# Tuning a minibinder against invasion protein B

The starting design is a 64-residue minibinder that lays two helices and their connecting loop against invasion protein B from Rhodobacterales.

Target sequence: MRHRLALLLPIVMLPFGLPASAQSYWEYGAWRVHTEIRESTEDTTKTCTAITGGDGLPSLRLSVINLDGGPPADYPEPLLHESAIRGHSTLIQNGQAVGFVFDGQAAFYGIASGYLDAEGFAHAEVEPRWQDTVNMLLWMKAGQSIDIRLVHPFEAGKPLLQVSLRGFTAAYGKMMDECGHSTHIPAPE

Starting design: MEGMTREEKIKRLKWLGWVAYPDAEKIKDAEEDGLDSGFIDLIKDHRKNALDEYFELKKEIENE

Backbone model:
């Protein structure tokens, strides 16, 4: 585990040419962008993430890497993620449907996958249908908020959280720029 | 719409055509996945309203 909090180093945007503690964290309204570099014996990979929420609630994030396979061939899929504290379950359960309602209008959904990590913490992840990715990104750029709720027949309509889209367009642009991908999302003129 | 220029109407029309048509497969998939009928109706209502606005706006533009 990396304890980067204890290493909240001066990162380093220092002007006199200090080594590569390049800025790796940005905030845009309700959204944050961070990058992480991982080196292996064969390769160096940069991961760029735009994220909102968390802090005891589910997070909504997008992620890309600095390799081929970005736009226009592929677009980052939004991912809702919940983790529970040790000994507790996530609110979102494996197999539950979760709805994403933009400004009371457009609605998307995904089916949750639940799992335990190597340390025994419970997680749930929800990706909307892959076919909805571009349209969902367009709504994220244009909209104000997402109402996220359980929409399984048993617990339909129960709210989990509301996500703010304030700053999403800037965060998306920064995330894509940092990993060398086009920031363009195909939309009418 | 009150206050919309022709250019704004054309831009809105293109948005409705690109984004507001959840395809029939989305509704079919939601039904097969057993989503709540109230939520599925939200998807259907949004699609219907977007289609209705699309064709009304198209007629306005073509009559100018």
């Amino acid at each position: 585990m990396r304890h980067r909090l204890a290493l909240l180093l001066p990162i380093v945007m220092l002007p006199f040419g200090l080594p590569a503690s390049a800025q790796s964290y940005w905030e845009y309204g309700a959204w944050r962008v961070h990058t992480e570099i991982r080196e292996s014996t064969e390769d160096t990979t940069k991961t760029c993430t735009a994220i909102t929420g968390g802090d005891g609630l589910p997070s909504l994030r997008l992620s890309v890497i600095n390799l081929d396979g970005g736009p226009p061939a592929d677009y980052p899929e939004p991912l809702l993620h919940e983790s529970a504290i040790r000994g507790h379950s996530t609110l979102i359960q494996n197999g539950q449907a979760v709805g994403f309602v933009f400004d009371g209008q457009a609605a998307f959904y995904g089916i949750a996958s639940g799992y335990l990590d190597a340390e025994g913490f419970a997680h749930a992840e929800v990706e909307p249908r892959w076919q909805d990715t571009v349209n969902m990104l367009l709504w994220m750029k244009a909209g104000q908020s997402i109402d996220i709720r359980l929409v399984h027949p048993f617990e339909a309509g129960k709210p989990l959280l509301q996500v703010s889209l304030r700053g999403f367009t800037a965060a998306y642009g920064k995330m894509m720029d940092e990993c060398g991908h086009s920031t363009h999302i195909p939309a009418p003129e | 719409m009150e206050g919309m220029t022709r250019e704004e109407k054309i831009k809105r029309l293109k948005w409705l055509g690109w984004v507001a048509y959840p395809d029939a497969e989305k509704i079919k998939d939601a039904e097969e996945d057993g989503l709540d009928s109230g939520f599925i109706d939200l998807i259907k209502d949004h699609r219907k309203n977007a289609l209705d606005e699309y064709f009304e706006l198209k007629k306005e533009i073509e009559n100018e």

Every structure and every effect on binding described here is computed, not measured.

On the binder's first helix, Trp15 and Val19 rest against the target's helical Leu138 and Trp139, while Lys14 and Trp18 reach its Pro188. Binder Asp29, Ala30, Asp33 and Leu35 gather around Tyr109, on a target strand. From the second helix, Phe39, Leu42 and His46 cover more of the target's strands. Each variant is made from the working design, meaning the best one so far, and compared with it.

## 1. V19R

Q: Does V19R make this a weaker binder in the prediction?

A: Yes, it is predicted to be far weaker. Binder Val19 lies against target Leu138 and Trp139. Arginine keeps Trp139, loses Leu138 and hydrogen-bonds to the backbone of target Gln105, while binder His46 gains a bond to the backbone of target Gly104. The new bonds probably cannot repay the cost of putting a long, charged side chain on a greasy patch.

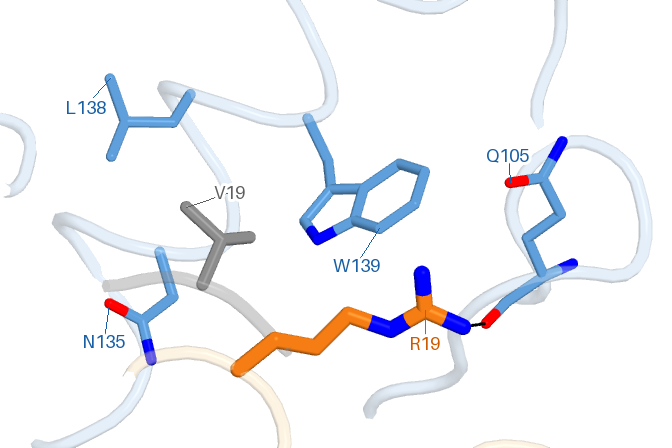
V19R is shown with the old side chain in gray, the new one in orange, and target Gln105, Asn135, Leu138 and Trp139 in blue. Only one of the repeated predictions is pictured each time, with dashes for its possible hydrogen bonds; the description keeps to bonds found in a majority of the models.

## 2. V19I+I43P

Q: What is the impact of V19I+I43P on predicted binding strength?

A: Predicted strength falls sharply. The variant cannot be placed reliably on the target, so its contacts are unknown. Isoleucine enlarges the side chain facing target Leu138 and Trp139. Binder Ile43 only grazes target Ala107, but it sits in the second helix, where proline cannot donate the usual backbone hydrogen bond. A disturbed helix is a plausible cause, though the two mutations are not separated.

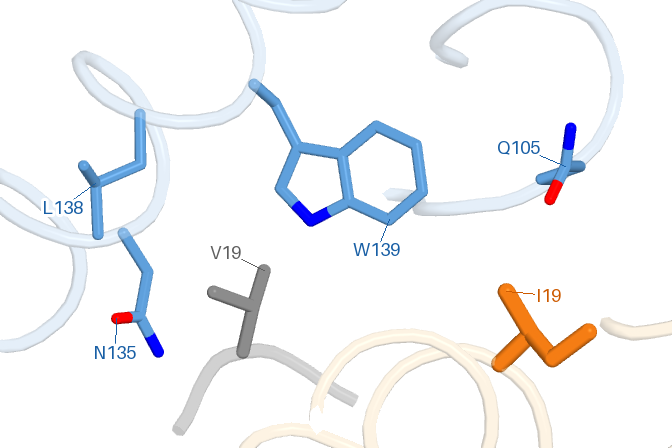
V19I is overlaid on the working design's pose, near target Leu138 and Trp139.

## 3. K26R+L35H+I43T

Q: Should K26R+L35H+I43T be avoided?

A: Yes, computed binding drops steeply, and no dependable arrangement emerges. In the working design, Lys26 bonds to the backbone of target Ala107, and the loop's Leu35 nestles against target Ala97, Tyr109 and Val151. Arginine preserves the charge at 26, histidine brings polarity to a hydrophobic contact, and threonine suits a helix less well than isoleucine. The loss cannot be assigned to any one of them.

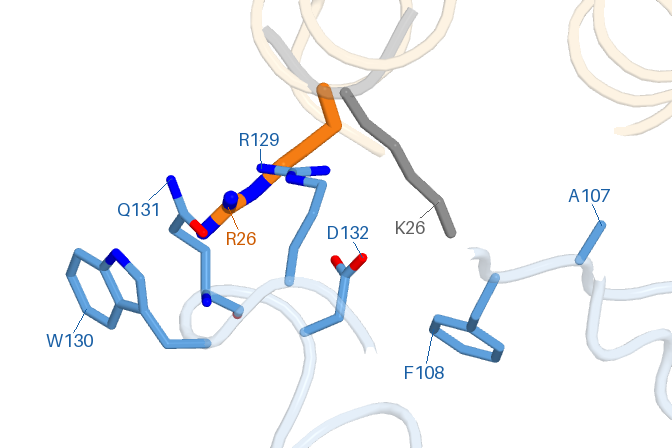
K26R is superimposed on the working design's pose, beside target Ala107, Phe108, Arg129 and Asp132.

## 4. H46E

Q: Does H46E cost anything in modelled binding?

A: Yes, modelled binding weakens. His46, on the binder's second helix, touches target Gln105, Ala106 and Trp139. Glutamate keeps the first two, gives up Trp139 and adds a hydrogen bond to the backbone of target Ala107. A carboxylate is costly to strip of water, and this one finds no positive partner, which may outweigh the added bond.

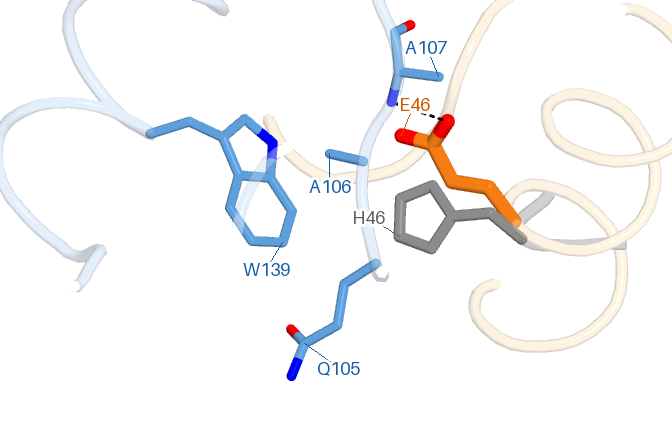
H46E appears with target Gln105, Ala106, Ala107 and Trp139.

## 5. L35Y+F39D+H46Q

Q: Is L35Y+F39D+H46Q expected to give a weaker binder?

A: Yes, a much weaker one is expected, with no trustworthy placement. Binder Phe39 ordinarily spreads over target Gly99, Val101, Ala107, Tyr109 and Val151, sharing the last two with binder Leu35. Replacing that ring with a small, charged aspartate is the likeliest problem on so nonpolar a surface. The bulkier Tyr35 and the glutamine at 46 could also contribute.

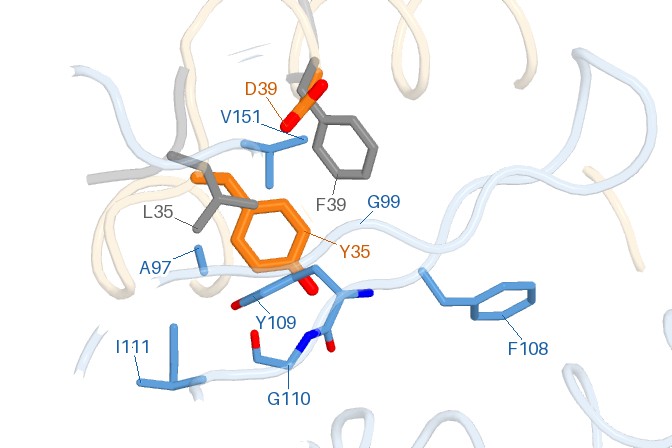
F39D and L35Y are laid over the working design's pose, with target Ala97, Gly99, Tyr109 and Val151.

## 6. K26V+L42S

Q: How does K26V+L42S affect computed binding strength?

A: Computed strength decreases greatly, and the binder's position becomes uncertain. Binder Lys26 lies along target Phe108 and Arg129 and bonds to the backbone of Ala107, a bond valine's side chain cannot make. Binder Leu42 covers target Val101, a job for which serine is small and polar. Either loss, or both, could explain the result.

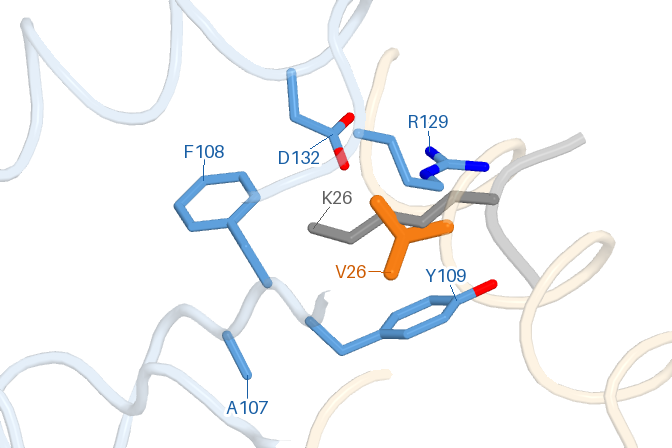
K26V is drawn with target Ala107, Phe108, Tyr109, Arg129 and Asp132.

## 7. V19T+A30T+H46Y

Q: Is V19T+A30T+H46Y a combination to avoid?

A: Yes, predicted binding drops a long way, leaving no credible complex to inspect. Threonine at binder position 19 would bring a hydroxyl to target Leu138 and Trp139. At 30 it adds a branched side chain where alanine sits against target Tyr109, and tyrosine enlarges the ring at 46. Misplaced polarity and crowding are both reasonable suspects, but this variant cannot distinguish them.

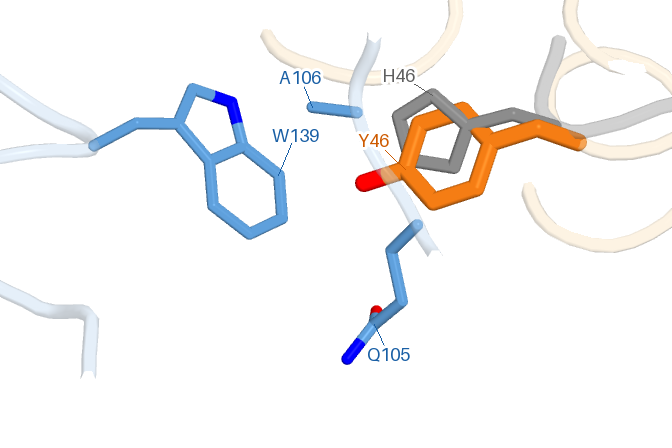
H46Y is overlaid on the working design's pose, next to target Gln105, Ala106 and Trp139.

## 8. A30L

Q: Does A30L carry a price in predicted binding?

A: Yes, the predicted loss is large, and the variant finds no convincing position. Ala30, on the binder's first helix, both touches target Tyr109 and hydrogen-bonds to it through its own backbone. Leucine is hydrophobic and comfortable in helices, so size is the probable trouble: this close approach seems to leave room for little more than a methyl group.

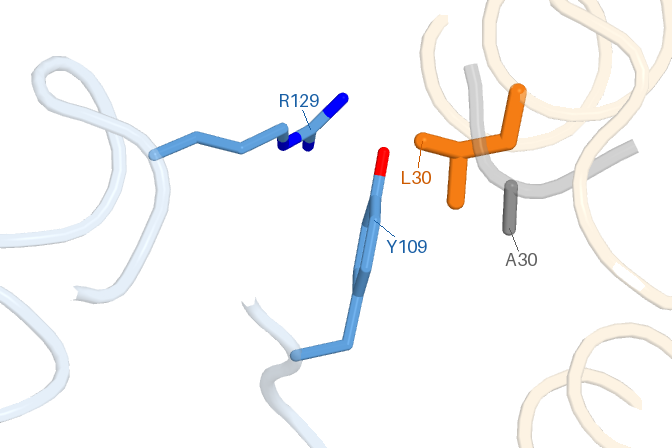
A30L is shown beside target Tyr109 and Arg129.

## 9. K26R

Q: Does K26R on its own make the modelled binder weaker?

A: Not weaker; it is modelled as stronger, in fact. Like lysine, Arg26 bonds to the backbone of target Ala107 and lies against Phe108 and Arg129, but it also forms a salt bridge with target Asp132. Its broad guanidinium group apparently gains enough there to offset the nearby positive charge of Arg129. K26R enters the working design, and the result suggests that the loss in variant 3 involves its companion mutations.

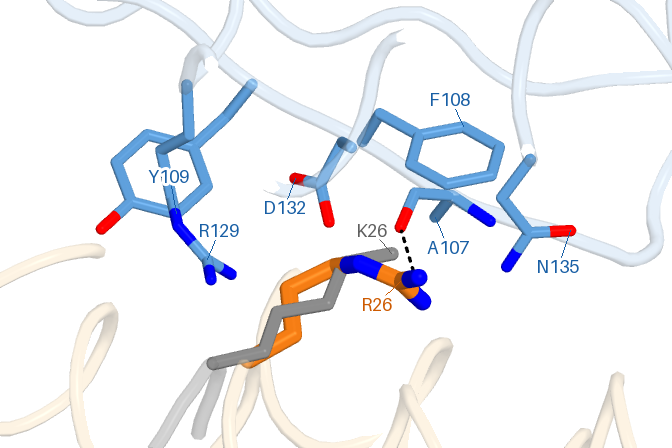
K26R appears among target Ala107, Phe108, Arg129 and Asp132.

## 10. D33K+L35D+D36T

Q: What does D33K+L35D+D36T do to expected binding strength?

A: Expected strength falls heavily, and the complex is too uncertain to read. In the working design, Asp33 hydrogen-bonds to target Tyr109, Leu35 covers nonpolar surface beside it, and Asp36 bonds to target His152 and Phe154. The variant reverses a charge, puts another in place of a hydrophobic side chain and alters a bonding partner. Together these probably unsettle the contacts around the binder's loop.

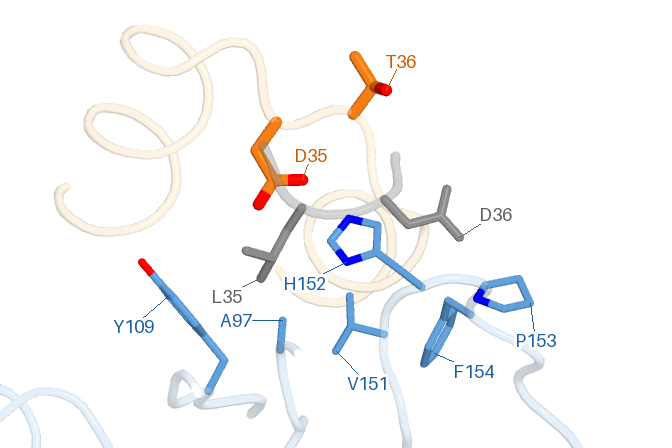
D36T and L35D are superimposed on the working design's pose, near target Tyr109, Val151, His152 and Phe154.

## 11. W18K+R26D+H46Y

Q: Should we steer clear of W18K+R26D+H46Y?

A: Yes, computed binding drops. Binder Lys18 keeps tryptophan's contact with target Pro188 but loses Ala187. Asp26 pairs with target Arg129, yet forfeits the bond to Ala107 and faces a like charge in Asp132. Tyr46 spreads onto target Val101, Gly104 and Ala107 while leaving Trp139. Binder Val19 also loses target Trp139, and binder Leu42 loses Ala107. The charge reversal may well matter, but its share is not isolated.

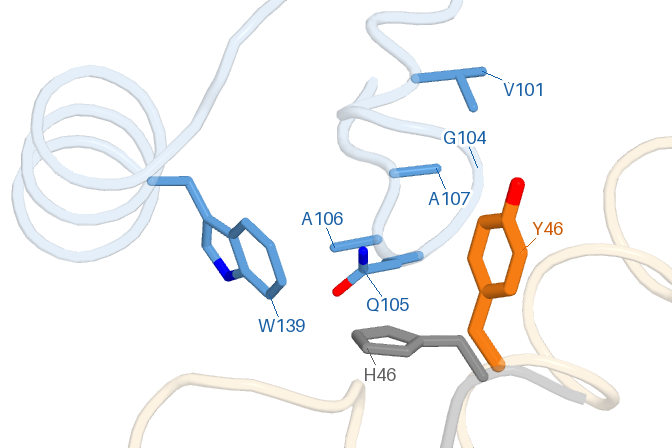
H46Y is drawn with target Val101, Gly104, Gln105, Ala106, Ala107 and Trp139.

## 12. V19F+D29R+D33M

Q: Does V19F+D29R+D33M cost us any modelled binding?

A: Yes, a great deal of modelled binding is lost, along with any reliable placement. Binder Asp29 forms a salt bridge with target Arg129, so arginine there would turn attraction into repulsion. Methionine is a poor substitute for Asp33 in bonding to target Tyr109, and Phe19 may crowd target Trp139. Any of these could be responsible.

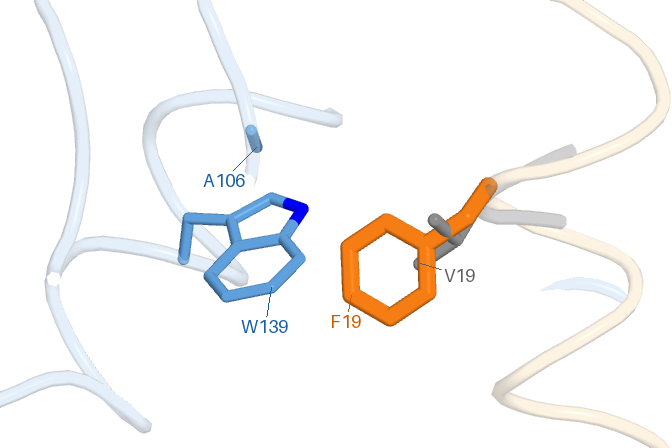
V19F is laid over the working design's pose, beside target Ala106 and Trp139.

## 13. A30V

Q: Would A30V be predicted to weaken the binder?

A: Yes, the predicted weakening is severe. Val30 still touches target Tyr109, but the backbone hydrogen bonds from binder positions 29 and 30 to that residue disappear, and binder Arg26 parts from target Arg129. New contacts from binder Asp36 to target Pro153 and from Leu42 to target Phe154 do not compensate. Taken with A30L, this suggests that extra bulk at 30 props the helix away from Tyr109.

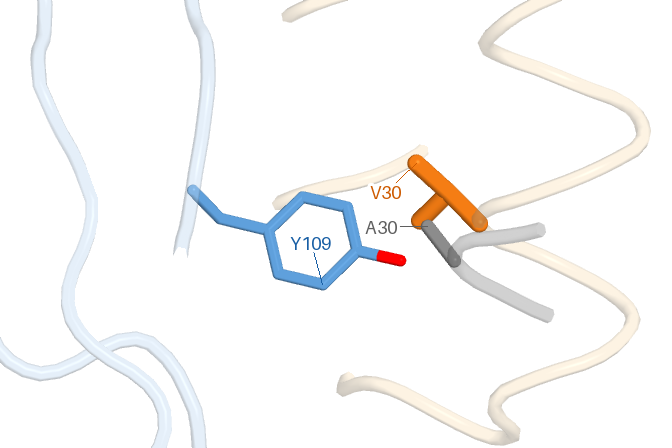
A30V is shown against target Tyr109.

## 14. W18Y+P22K+H46L

Q: What is the effect of W18Y+P22K+H46L on computed binding strength?

A: Computed strength increases. Binder Tyr18 keeps target Pro188 and trades Ala187 for Asn135. Where Pro22 merely brushes target Asn135, Lys22 rests on it and bonds to the backbone of Gln131; removing proline may also steady the first helix. Leu46 retains target Gln105 and Ala106 and, like Glu46, gives up Trp139, but brings no charge. Elsewhere, binder Leu42 gains target Phe154, and Arg26 stops leaning on target Arg129. No mutation earns the credit alone, and all three join the working design.

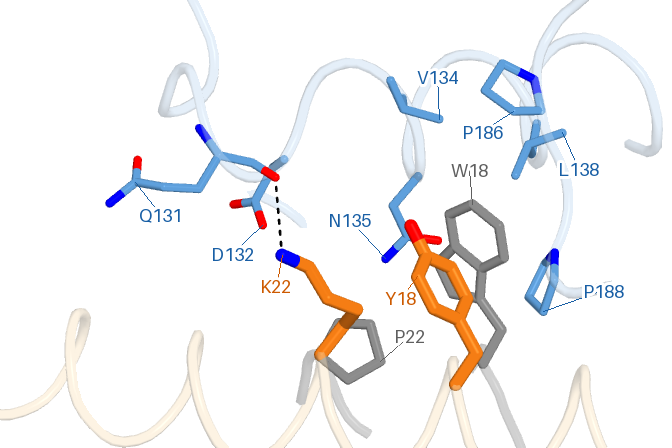
W18Y and P22K appear with target Gln131, Asn135, Leu138 and Pro188.

## 15. L13Y+A50H

Q: Should L13Y+A50H be avoided?

A: No, it boosts predicted binding. Ala50, on the binder's second helix, has no lasting contact with the target, whereas histidine reaches the backbone of target Gln105 and hydrogen-bonds to it. Binder position 13 makes no consistent contact as either leucine or tyrosine, so contacts cannot explain any part it plays. The new bond is a plausible source of the gain, although it is not tested alone. Both mutations are kept.

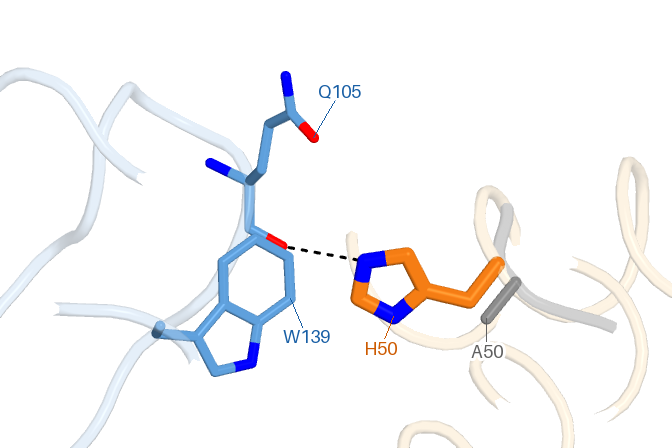
A50H is drawn near target Gln105 and Trp139.

## The resulting design

The best design overall carries L13Y+W18Y+P22K+K26R+H46L+A50H. It is predicted to bind far better than the start, and its interface is modelled with confidence.

Final sequence: MEGMTREEKIKRYKWLGYVAYKDAERIKDAEEDGLDSGFIDLIKDLRKNHLDEYFELKKEIENE

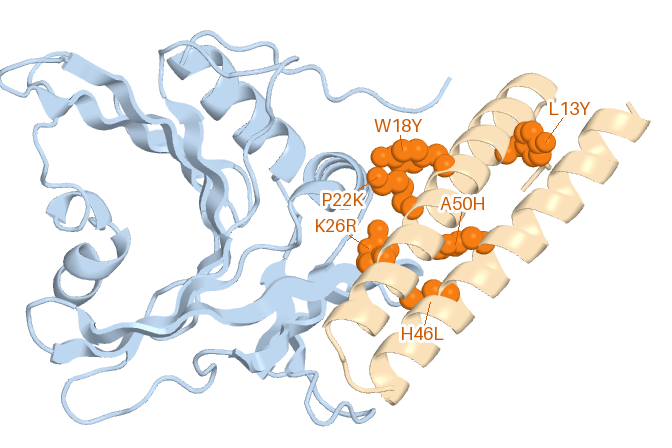
The whole final complex shows the target in pale blue and the binder in pale orange, with side chains that differ from the start as orange spheres.

## What this target wants from a binder

The predictions favor a close fit around target Tyr109: a small alanine at binder position 30, Asp33 as a hydrogen-bond partner, and Asp29 paired with target Arg129. The best design also keeps hydrophobic Leu35, Phe39 and Leu42 over the target's strands, Trp15 and Val19 against its Trp139, and Asp36 bonded to the backbone of its Phe154.

Arginine at binder position 26, bridging to target Asp132, is the one gain traced to a single mutation. Tyr18, Lys22 and Leu46 are favored as a group, as is His50 together with Tyr13. Arg26, Lys22 and His50 all offer hydrogen bonds to the target's backbone.

The predictions argue most directly against bulk at binder position 30, arginine at 19 and glutamate at 46. Combined mutations also cast doubt on proline at 43, polar replacements at 35, 39 and 42, and charge reversals at 26, 29 and 33. An added hydrogen bond is not enough by itself, since V19R and H46E each gain such bonding and still lose predicted binding.